# Fitting a nanobody around a cupredoxin-like domain's tryptophan

A tryptophan, the only one in the sequence, is the landmark of this site on an EfeO-type cupredoxin-like domain-containing protein from the Terrabacteria group. Nothing was measured in the lab: the structures were modelled, and every effect was judged by computation.

Target: MTVTEHEWAIQLPSEIPSGAVTFSVKNDGAVEHNFVIQETEQRLDGIQPGQTKTLQATLQPGTYNIVCDIPGHSEAGMKATVTVK

Starting nanobody: EVQLVESGGGLVQAGGSLRLSCAASGSDFDYLIIGWYRQAPGKQRVVVASIFNSGITDYSNSVKGRFTISRDNAKNTVYLQMNSLKPEDTAVYYCWLLSPSREEYWGQGTQVTVSS

The predicted pose of the binder on its target:
């Protein structure tokens, strides 16, 4: 599952299948970002410009909120909603 | 509507300093983020420094420790102090504002040229 981040957006599919998911998160921007699944509190920190990090998660069906929680970034637009089916 | 006017660009030797100003005018000066982007020749416009309405600042890795963003809300003005300039900092610098209603505003840009 490919995720890209830049100032000021997180881009990922709006719907994904339930179960085991590997998120491949690339920072295409110029500043540091992170990747946080708010409902599970799973996270990737310290994603530097040009870097890709991976997160393995097991997700039940539901709606999940993805943010970059570096101060100010979610307000700027670093947030997304994903539906797991 | 908001208008943004940059000033303070110019030609400077490597190792030198410049201070850019961005004056906001129009209906009011209100923002979620205000900051600076730059566009080097043949490259895409990228963020350099941001200041959020909370006062928190954020910098690109390429300028951390050399550039400082600041604001004077009484003058509706944001500044970029650029120290230890390198030829790689040569670009058009743009002021950028994201309003509380999430509308984007851009200045016309000011050229910064750093000679080796």
């Amino acid at each position: 599952m490919t995720v890209t981040e830049h100032e000021w957006a997180i881009q990922l599919p709006s719907e994904i299948p339930s179960g085991a998911v590997t998120f491949s998160v690339k920072n295409d921007g110029a500043v540091e970002h992170n990747f946080v699944i708010q409902e599970t509190e799973q996270r990737l920190d310290g994603i530097q410009p040009g870097q890709t990090k991976t997160l393995q998660a097991t997700l039940q069906p539901g709606t999940y909120n993805i943010v970059c929680d570096i101060p100010g970034h979610s307000e700027a637009g670093m947030k997304a909603t994903v539906t797991v089916k | 509507e908001v208008q943004l006017v940059e000033s303070g660009g110019g030609l400077v030797q490597a190792g030198g300093s410049l201070r850019l100003s961005c004056a906001a005018s129009g209906s009011d000066f209100d923002y979620l983020i205000i900051g600076w982007y730059r566009q080097a020749p043949g490259k895409q416009r990228v963020v350099v420094a941001s200041i959020f309405n909370s006062g928190i600042t954020d910098y690109s890795n390429s300028v951390k420790g050399r550039f400082t963003i600041s604001r004077d809300n009484a003058k509706n003005t944001v500044y970029l102090q650029m120290n230890s300039l390198k030829p790689e900092d040569t670009a058009v610098y743009y002021c950028w504002l994201l309003s509380p209603s999430r509308e984007e505003y851009w200045g016309q840009g000011t050229q910064v040229t750093v000679s080796s």

Numbering is sequential along each chain, not by an antibody scheme. Target residues are labelled as such, and all others are the binder's. Each mutant was built on, and compared with, the best design so far.

## 1. I33Y, R102Y

I33 in CDR1 rested against target W8 and A76, while R102 in CDR3 hydrogen-bonded to the backbone of target E75 and A76. With these mutations, the binder was predicted to fall far behind the starting design. No reliable binding mode emerged, so either tyrosine could have been responsible.

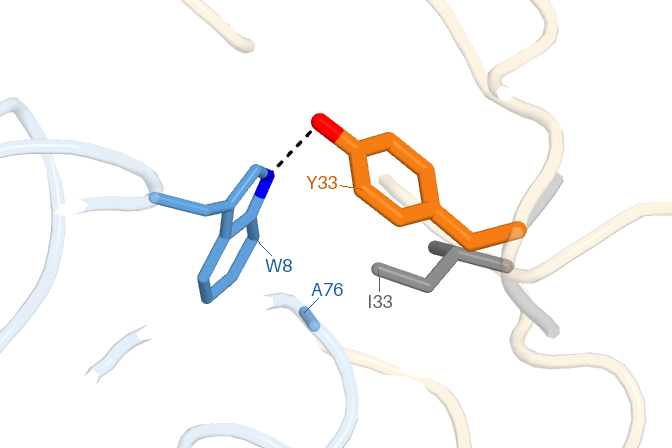
I33Y beside target W8 and A76, with the old side chain gray, the new one orange and target residues blue. Throughout, dashed lines are the polar contacts of just the one model drawn; the text counts only contacts that most of the models share.

## 2. I33V, F52H, I56Y, D58T

Besides I33, this changed three CDR2 residues: F52 lay against target W8 and G72, I56 met target P71, and D58 hydrogen-bonded to target H73. I'd call the set a heavy loser for predicted binding. Its placement was uncertain, perhaps because so much of the interface changed together.

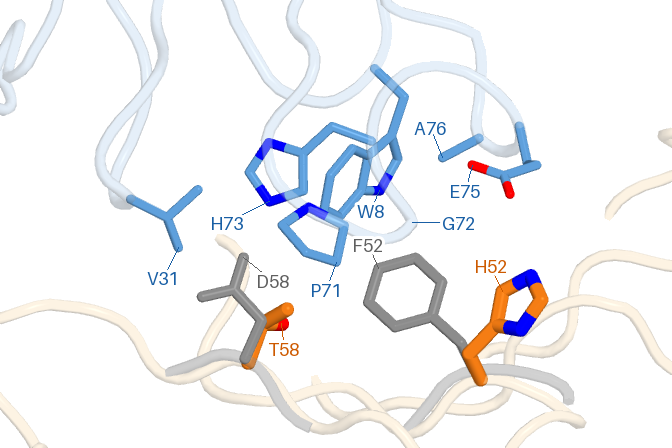
F52H and D58T, overlaid on the earlier pose, near target W8, G72 and H73.

## 3. I33T, F52G, D58N, Y59I

I33 and F52 had shared target W8, D58 held target H73, and Y59 in CDR2 only brushed target V31. The modelled result was a large loss of binding, with no trustworthy pose. Threonine and glycine offer much less nonpolar surface, which may have left the tryptophan poorly covered.

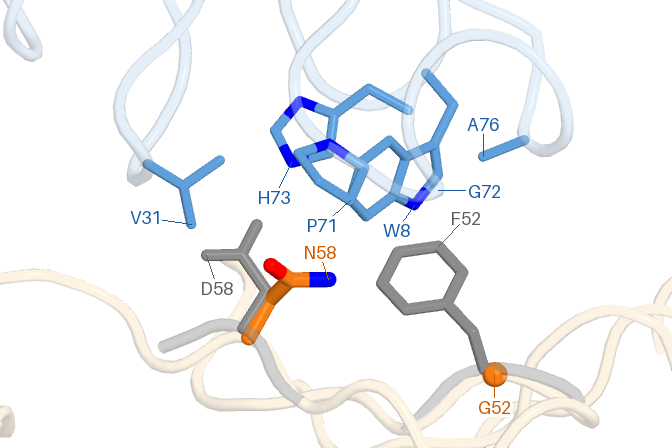
D58N and F52G, overlaid on the earlier pose, near target W8, G72 and H73.

## 4. S50N, F52L, I56F, R102N

S50 in CDR2 grazed target W8, F52 and I56 covered target G72 and P71, and R102 bonded to the target's helix backbone. This mutant was expected to underperform the starting design badly. Without a dependable complex, I couldn't single out a cause.

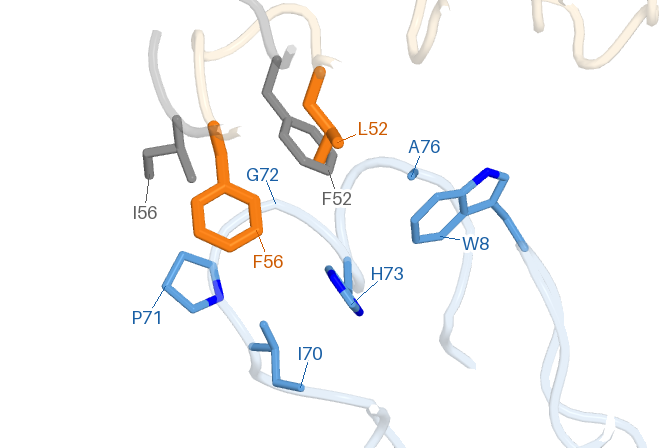
F52L and I56F near target W8, P71 and G72.

## 5. I33L, F52Y, D58E, L98A

Three conservative swaps altered the contacts with target W8, G72, H73 and A76, and the fourth shortened L98 in CDR3, which skimmed target A76. I'd rate this a major predicted loss, and the docking was unresolved. Similar chemistry does not guarantee a similar fit: glutamate, for instance, reaches farther than aspartate.

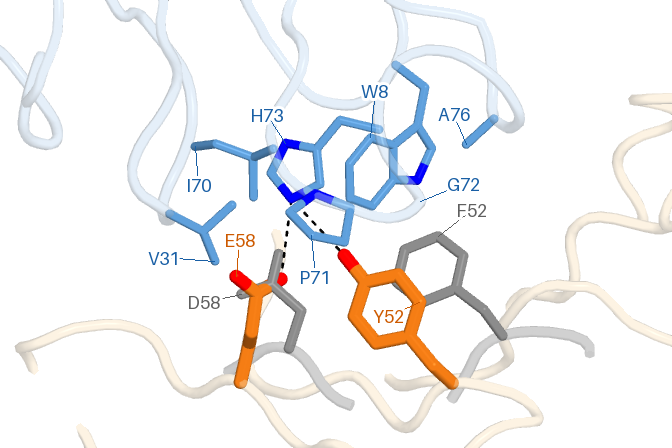
F52Y and D58E near target W8, G72 and H73.

## 6. S50T, F52Y, Y59D, L98D

F52 was the substantial contact here, while S50, Y59 and L98 lightly touched target W8, V31 and A76, respectively. Computed binding dropped steeply, and no convincing pose remained. Aspartates beside nonpolar residues may have been costly, though this mutant couldn't establish that.

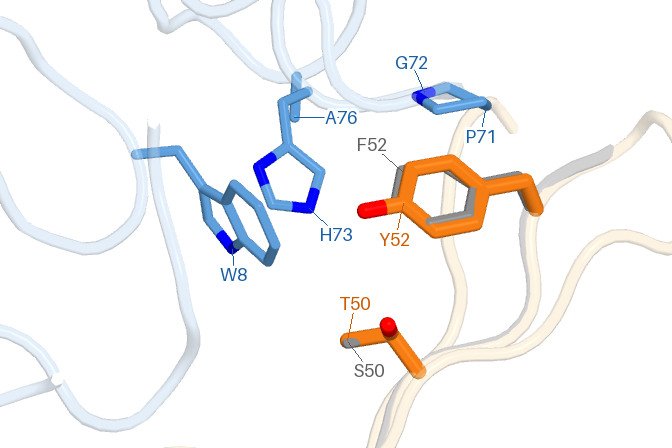
F52Y and S50T, overlaid on the earlier pose, near target W8 and G72.

## 7. L32F, D58G, L98F, R102P

L32 in CDR1 and L98 brushed target E75 and A76, while D58 and R102 supplied hydrogen bonds. With these mutations, the binder was predicted to trail the starting design by a wide margin. The pose was unreliable, and neither glycine nor proline has a side chain that could replace those bonds.

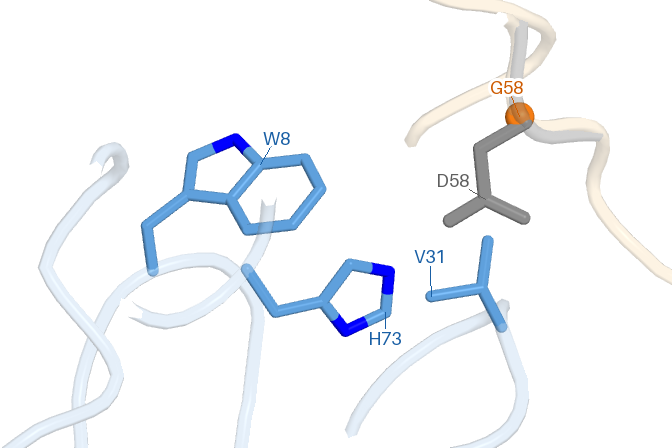
D58G, overlaid on the earlier pose, near target W8, V31 and H73.

## 8. I33F

Only I33, against target W8 and A76, changed. I'd call this a big loser for predicted binding in the starting background. With no credible pose to inspect, I could only guess that the ring fitted poorly among its existing neighbours.

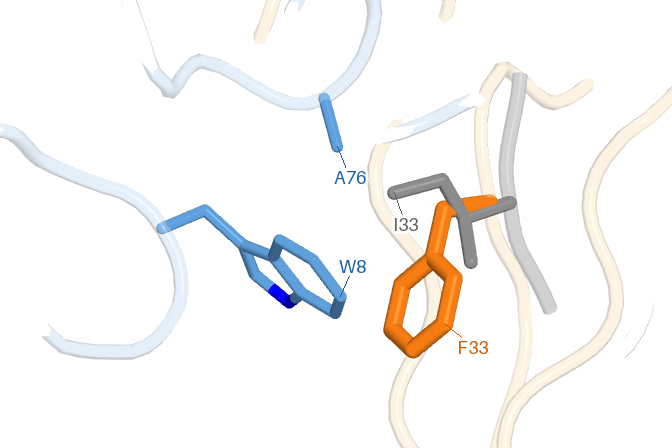
I33F beside target W8 and A76.

## 9. L32F, L98A

These leucines sat at the fringe, just reaching target E75 and A76. The expected result was a loss of binding, milder than the previous ones but again without a secure pose. Their slight contacts didn't explain it.

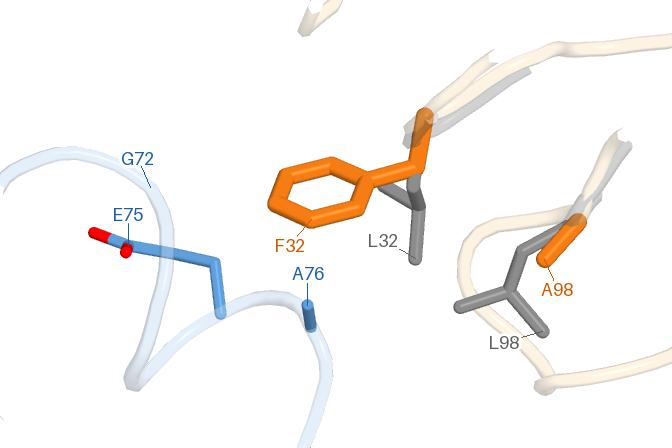
L32F and L98A near target G72, E75 and A76.

## 10. F52V, I56L, L98F, R102K

F52 and I56 lay along target W8, P71 and G72, with L98 and R102 by target A76. This mutant was predicted to do far worse than the starting design, which therefore still stood. It could not be placed reliably, and losing the ring at 52 was one of several possible causes.

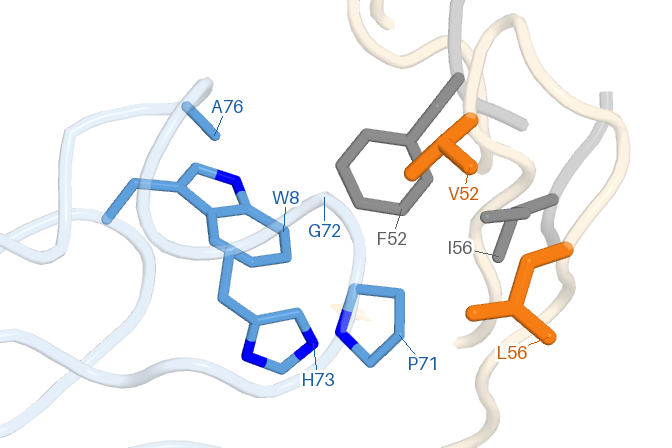
F52V and I56L near target W8, P71 and G72.

## 11. S50V

The small, polar S50 had hardly reached target W8. I'd call S50V a winner for predicted binding, and it was carried forward. Valine nestled against the tryptophan, although I56 lost its contact with target P71. Replacing a hydroxyl with nonpolar bulk probably gave the indole ring a better surface to rest on.

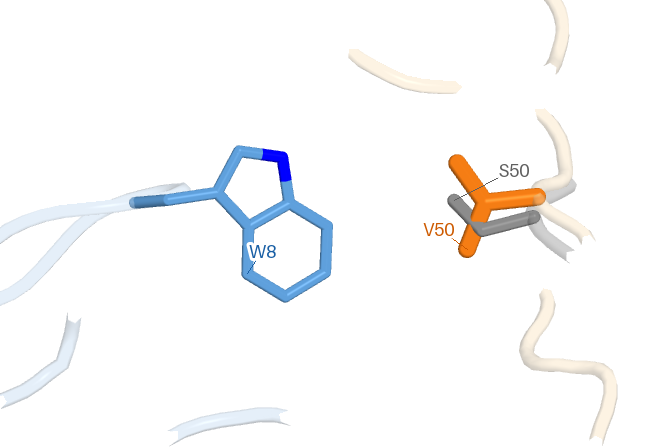
S50V beside target W8.

## 12. I33E, Y59L, L98D, R102E

In the V50 design, I33 met target W8 and A76, Y59 grazed target V31, L98 now leaned on target A76, and R102 bonded to the helix backbone. The modelled result was weaker binding, so the set was dropped.

E33 hydrogen-bonded to target W8 and still met target A76, and L59 stayed marginal, but D98 and E102 made no lasting contact. The new bond apparently couldn't offset those losses, and the nearby target E75 may have disfavored added acids.

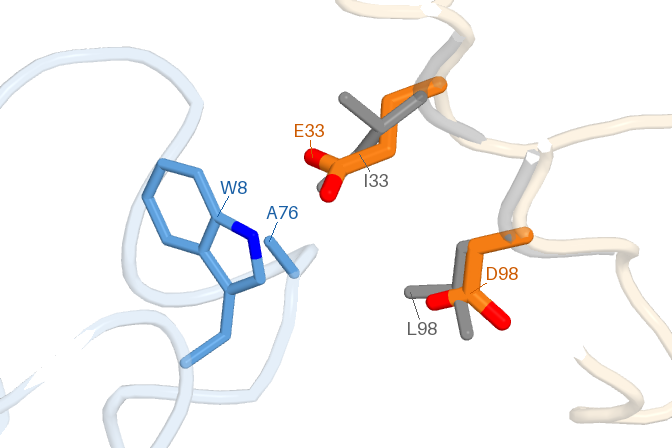
I33E and L98D near target W8 and A76.

## 13. I33F, S54G, Y59V, S101A

I33 bridged target W8 and A76, and Y59 skimmed target V31. S54 in CDR2 and S101 in CDR3 had no persistent contact. This mutant was predicted to outbind the best design so far, and all four mutations were kept.

F33 spanned target W8, G72 and A76, while the other three new residues made little or no contact. L32 settled against target E75 and A76, F52 traded target W8 for P71, and R102 lost its bond to target E75.

Compare mutant 8, where I33F alone was predicted to be very damaging. V50 or the accompanying mutations may have let the ring fit, but no single change could be credited.

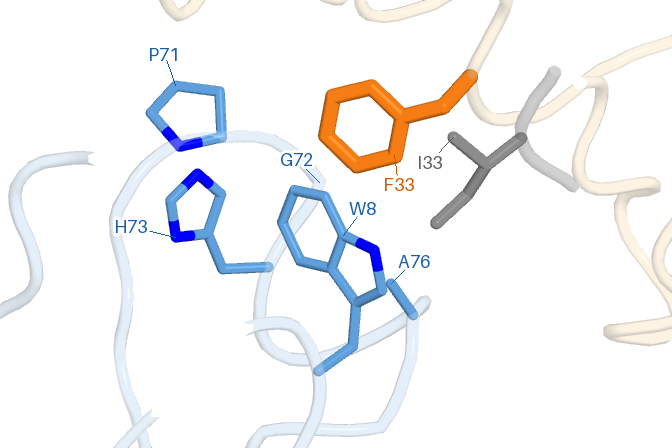
I33F among target W8, G72 and A76.

## 14. R102Y

R102 now lay against target A76 and hydrogen-bonded to its backbone. I'd call R102Y a severe loser for predicted binding, and it was discarded. Tyrosine merely grazed target E75. The lost contacts may have mattered, or the rigid ring may have suited this helix edge poorly.

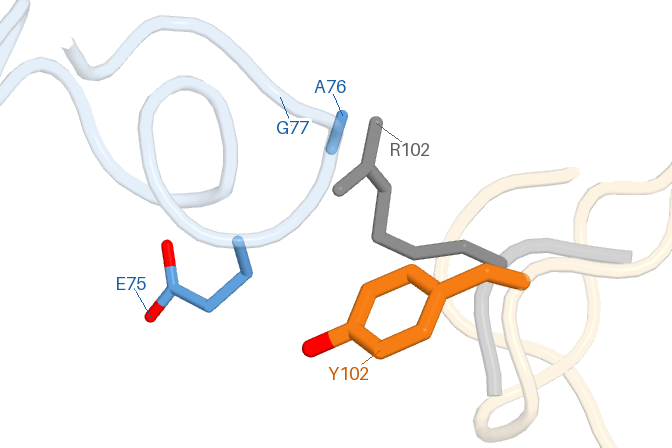
R102Y near target E75, A76 and G77.

## 15. F52W, R102L

F52 covered target P71 and G72, and R102 still held target A76. The computed result was an improvement in binding, and both mutations were kept.

W52 covered the same residues, while L102 only brushed target E75 and A76. A broader ring plausibly suits proline and the exposed backbone of glycine, though it was never tried alone. The arginine's hydrogen bond was evidently dispensable in this combination.

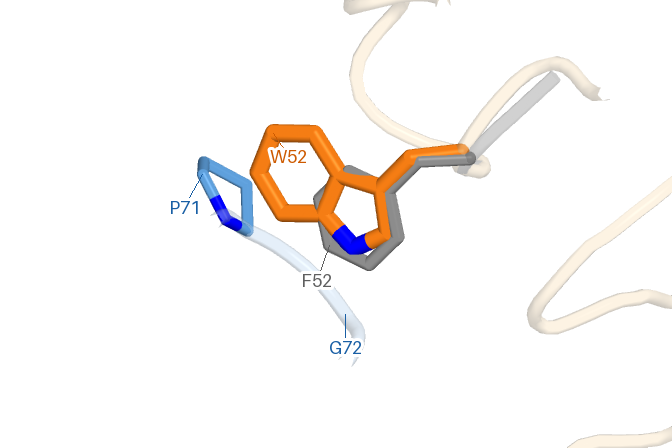
F52W against target P71 and G72.

## 16. F33L, V50S, G54S, L102K

F33 and V50 both pressed on target W8, with F33 also reaching target G72 and A76. G54 made no steady contact, and L102 skimmed the target's helix. With these mutations, the binder was expected to fall well short of the best design so far, and none was kept.

L33 retained only target A76, S50 scarcely reached target W8, S54 stayed out of contact, and L32 lost target A76. W52 left target P71 for W8 and H73 and hydrogen-bonded to the backbone of target G72. K102 bonded to the backbone of target E75 but sat near the like-charged target K79. Thinner packing and repulsion probably outweighed the new bonds.

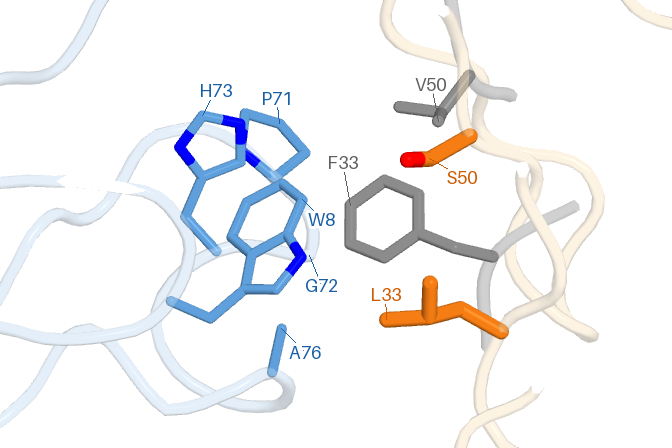
F33L and V50S near target W8, G72 and A76.

## 17. L98Y

L98 rested on target A76. I'd call L98Y a loser for predicted binding, so leucine stayed. Tyrosine kept that contact and added a hydrogen bond to the same residue's backbone, so the contacts didn't explain the decline.

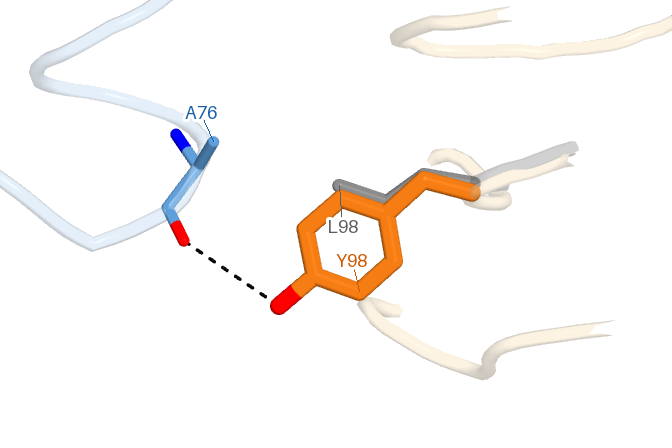
L98Y beside target A76.

## What the predictions favor

Mutant 15 was the best overall, with a confidently modelled interface and far better predicted binding than the start. It carried I33F, S50V, F52W, S54G, Y59V, S101A and R102L.

Final nanobody: EVQLVESGGGLVQAGGSLRLSCAASGSDFDYLFIGWYRQAPGKQRVVVAVIWNGGITDVSNSVKGRFTISRDNAKNTVYLQMNSLKPEDTAVYYCWLLSPALEEYWGQGTQVTVSS

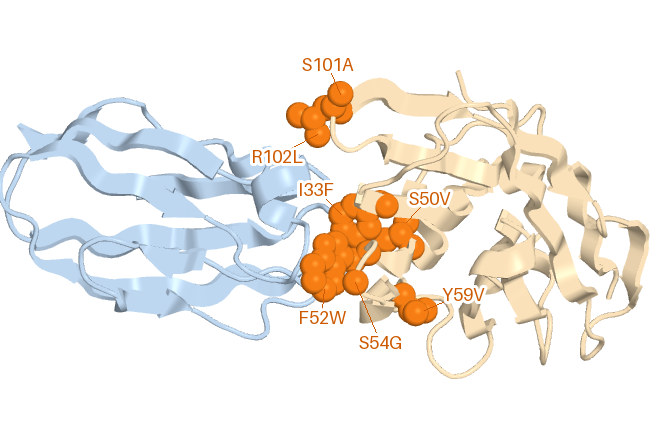
The final complex, with the target pale blue, the binder pale orange and side chains that differ from the start as orange spheres.

The predictions favored a nonpolar cradle for target W8, built from V50, F33 and W96, with a hydrogen bond from Y37. Valine at 50 was the only gain isolated by a single mutation, and phenylalanine at 33 was favored only alongside it and other changes. Target P71 and G72 took a broad aromatic at 52, with I56 also on the proline, while leucines at 32 and 98 suited target A76.

D58 hydrogen-bonded to target H73 and met target V31, and it was replaced only in combinations that fared poorly. The framework contacts were never varied: V47 on target E7, S60 on target A30, and N61 with target A30, Q48 and P49.

The models argued against tyrosine at 98 or 102 and, less directly, against smaller side chains around target W8, added acids near target E75 and lysine near target K79. Above all, they favored close nonpolar packing, since every mutant that showed a new hydrogen bond was still predicted to bind worse.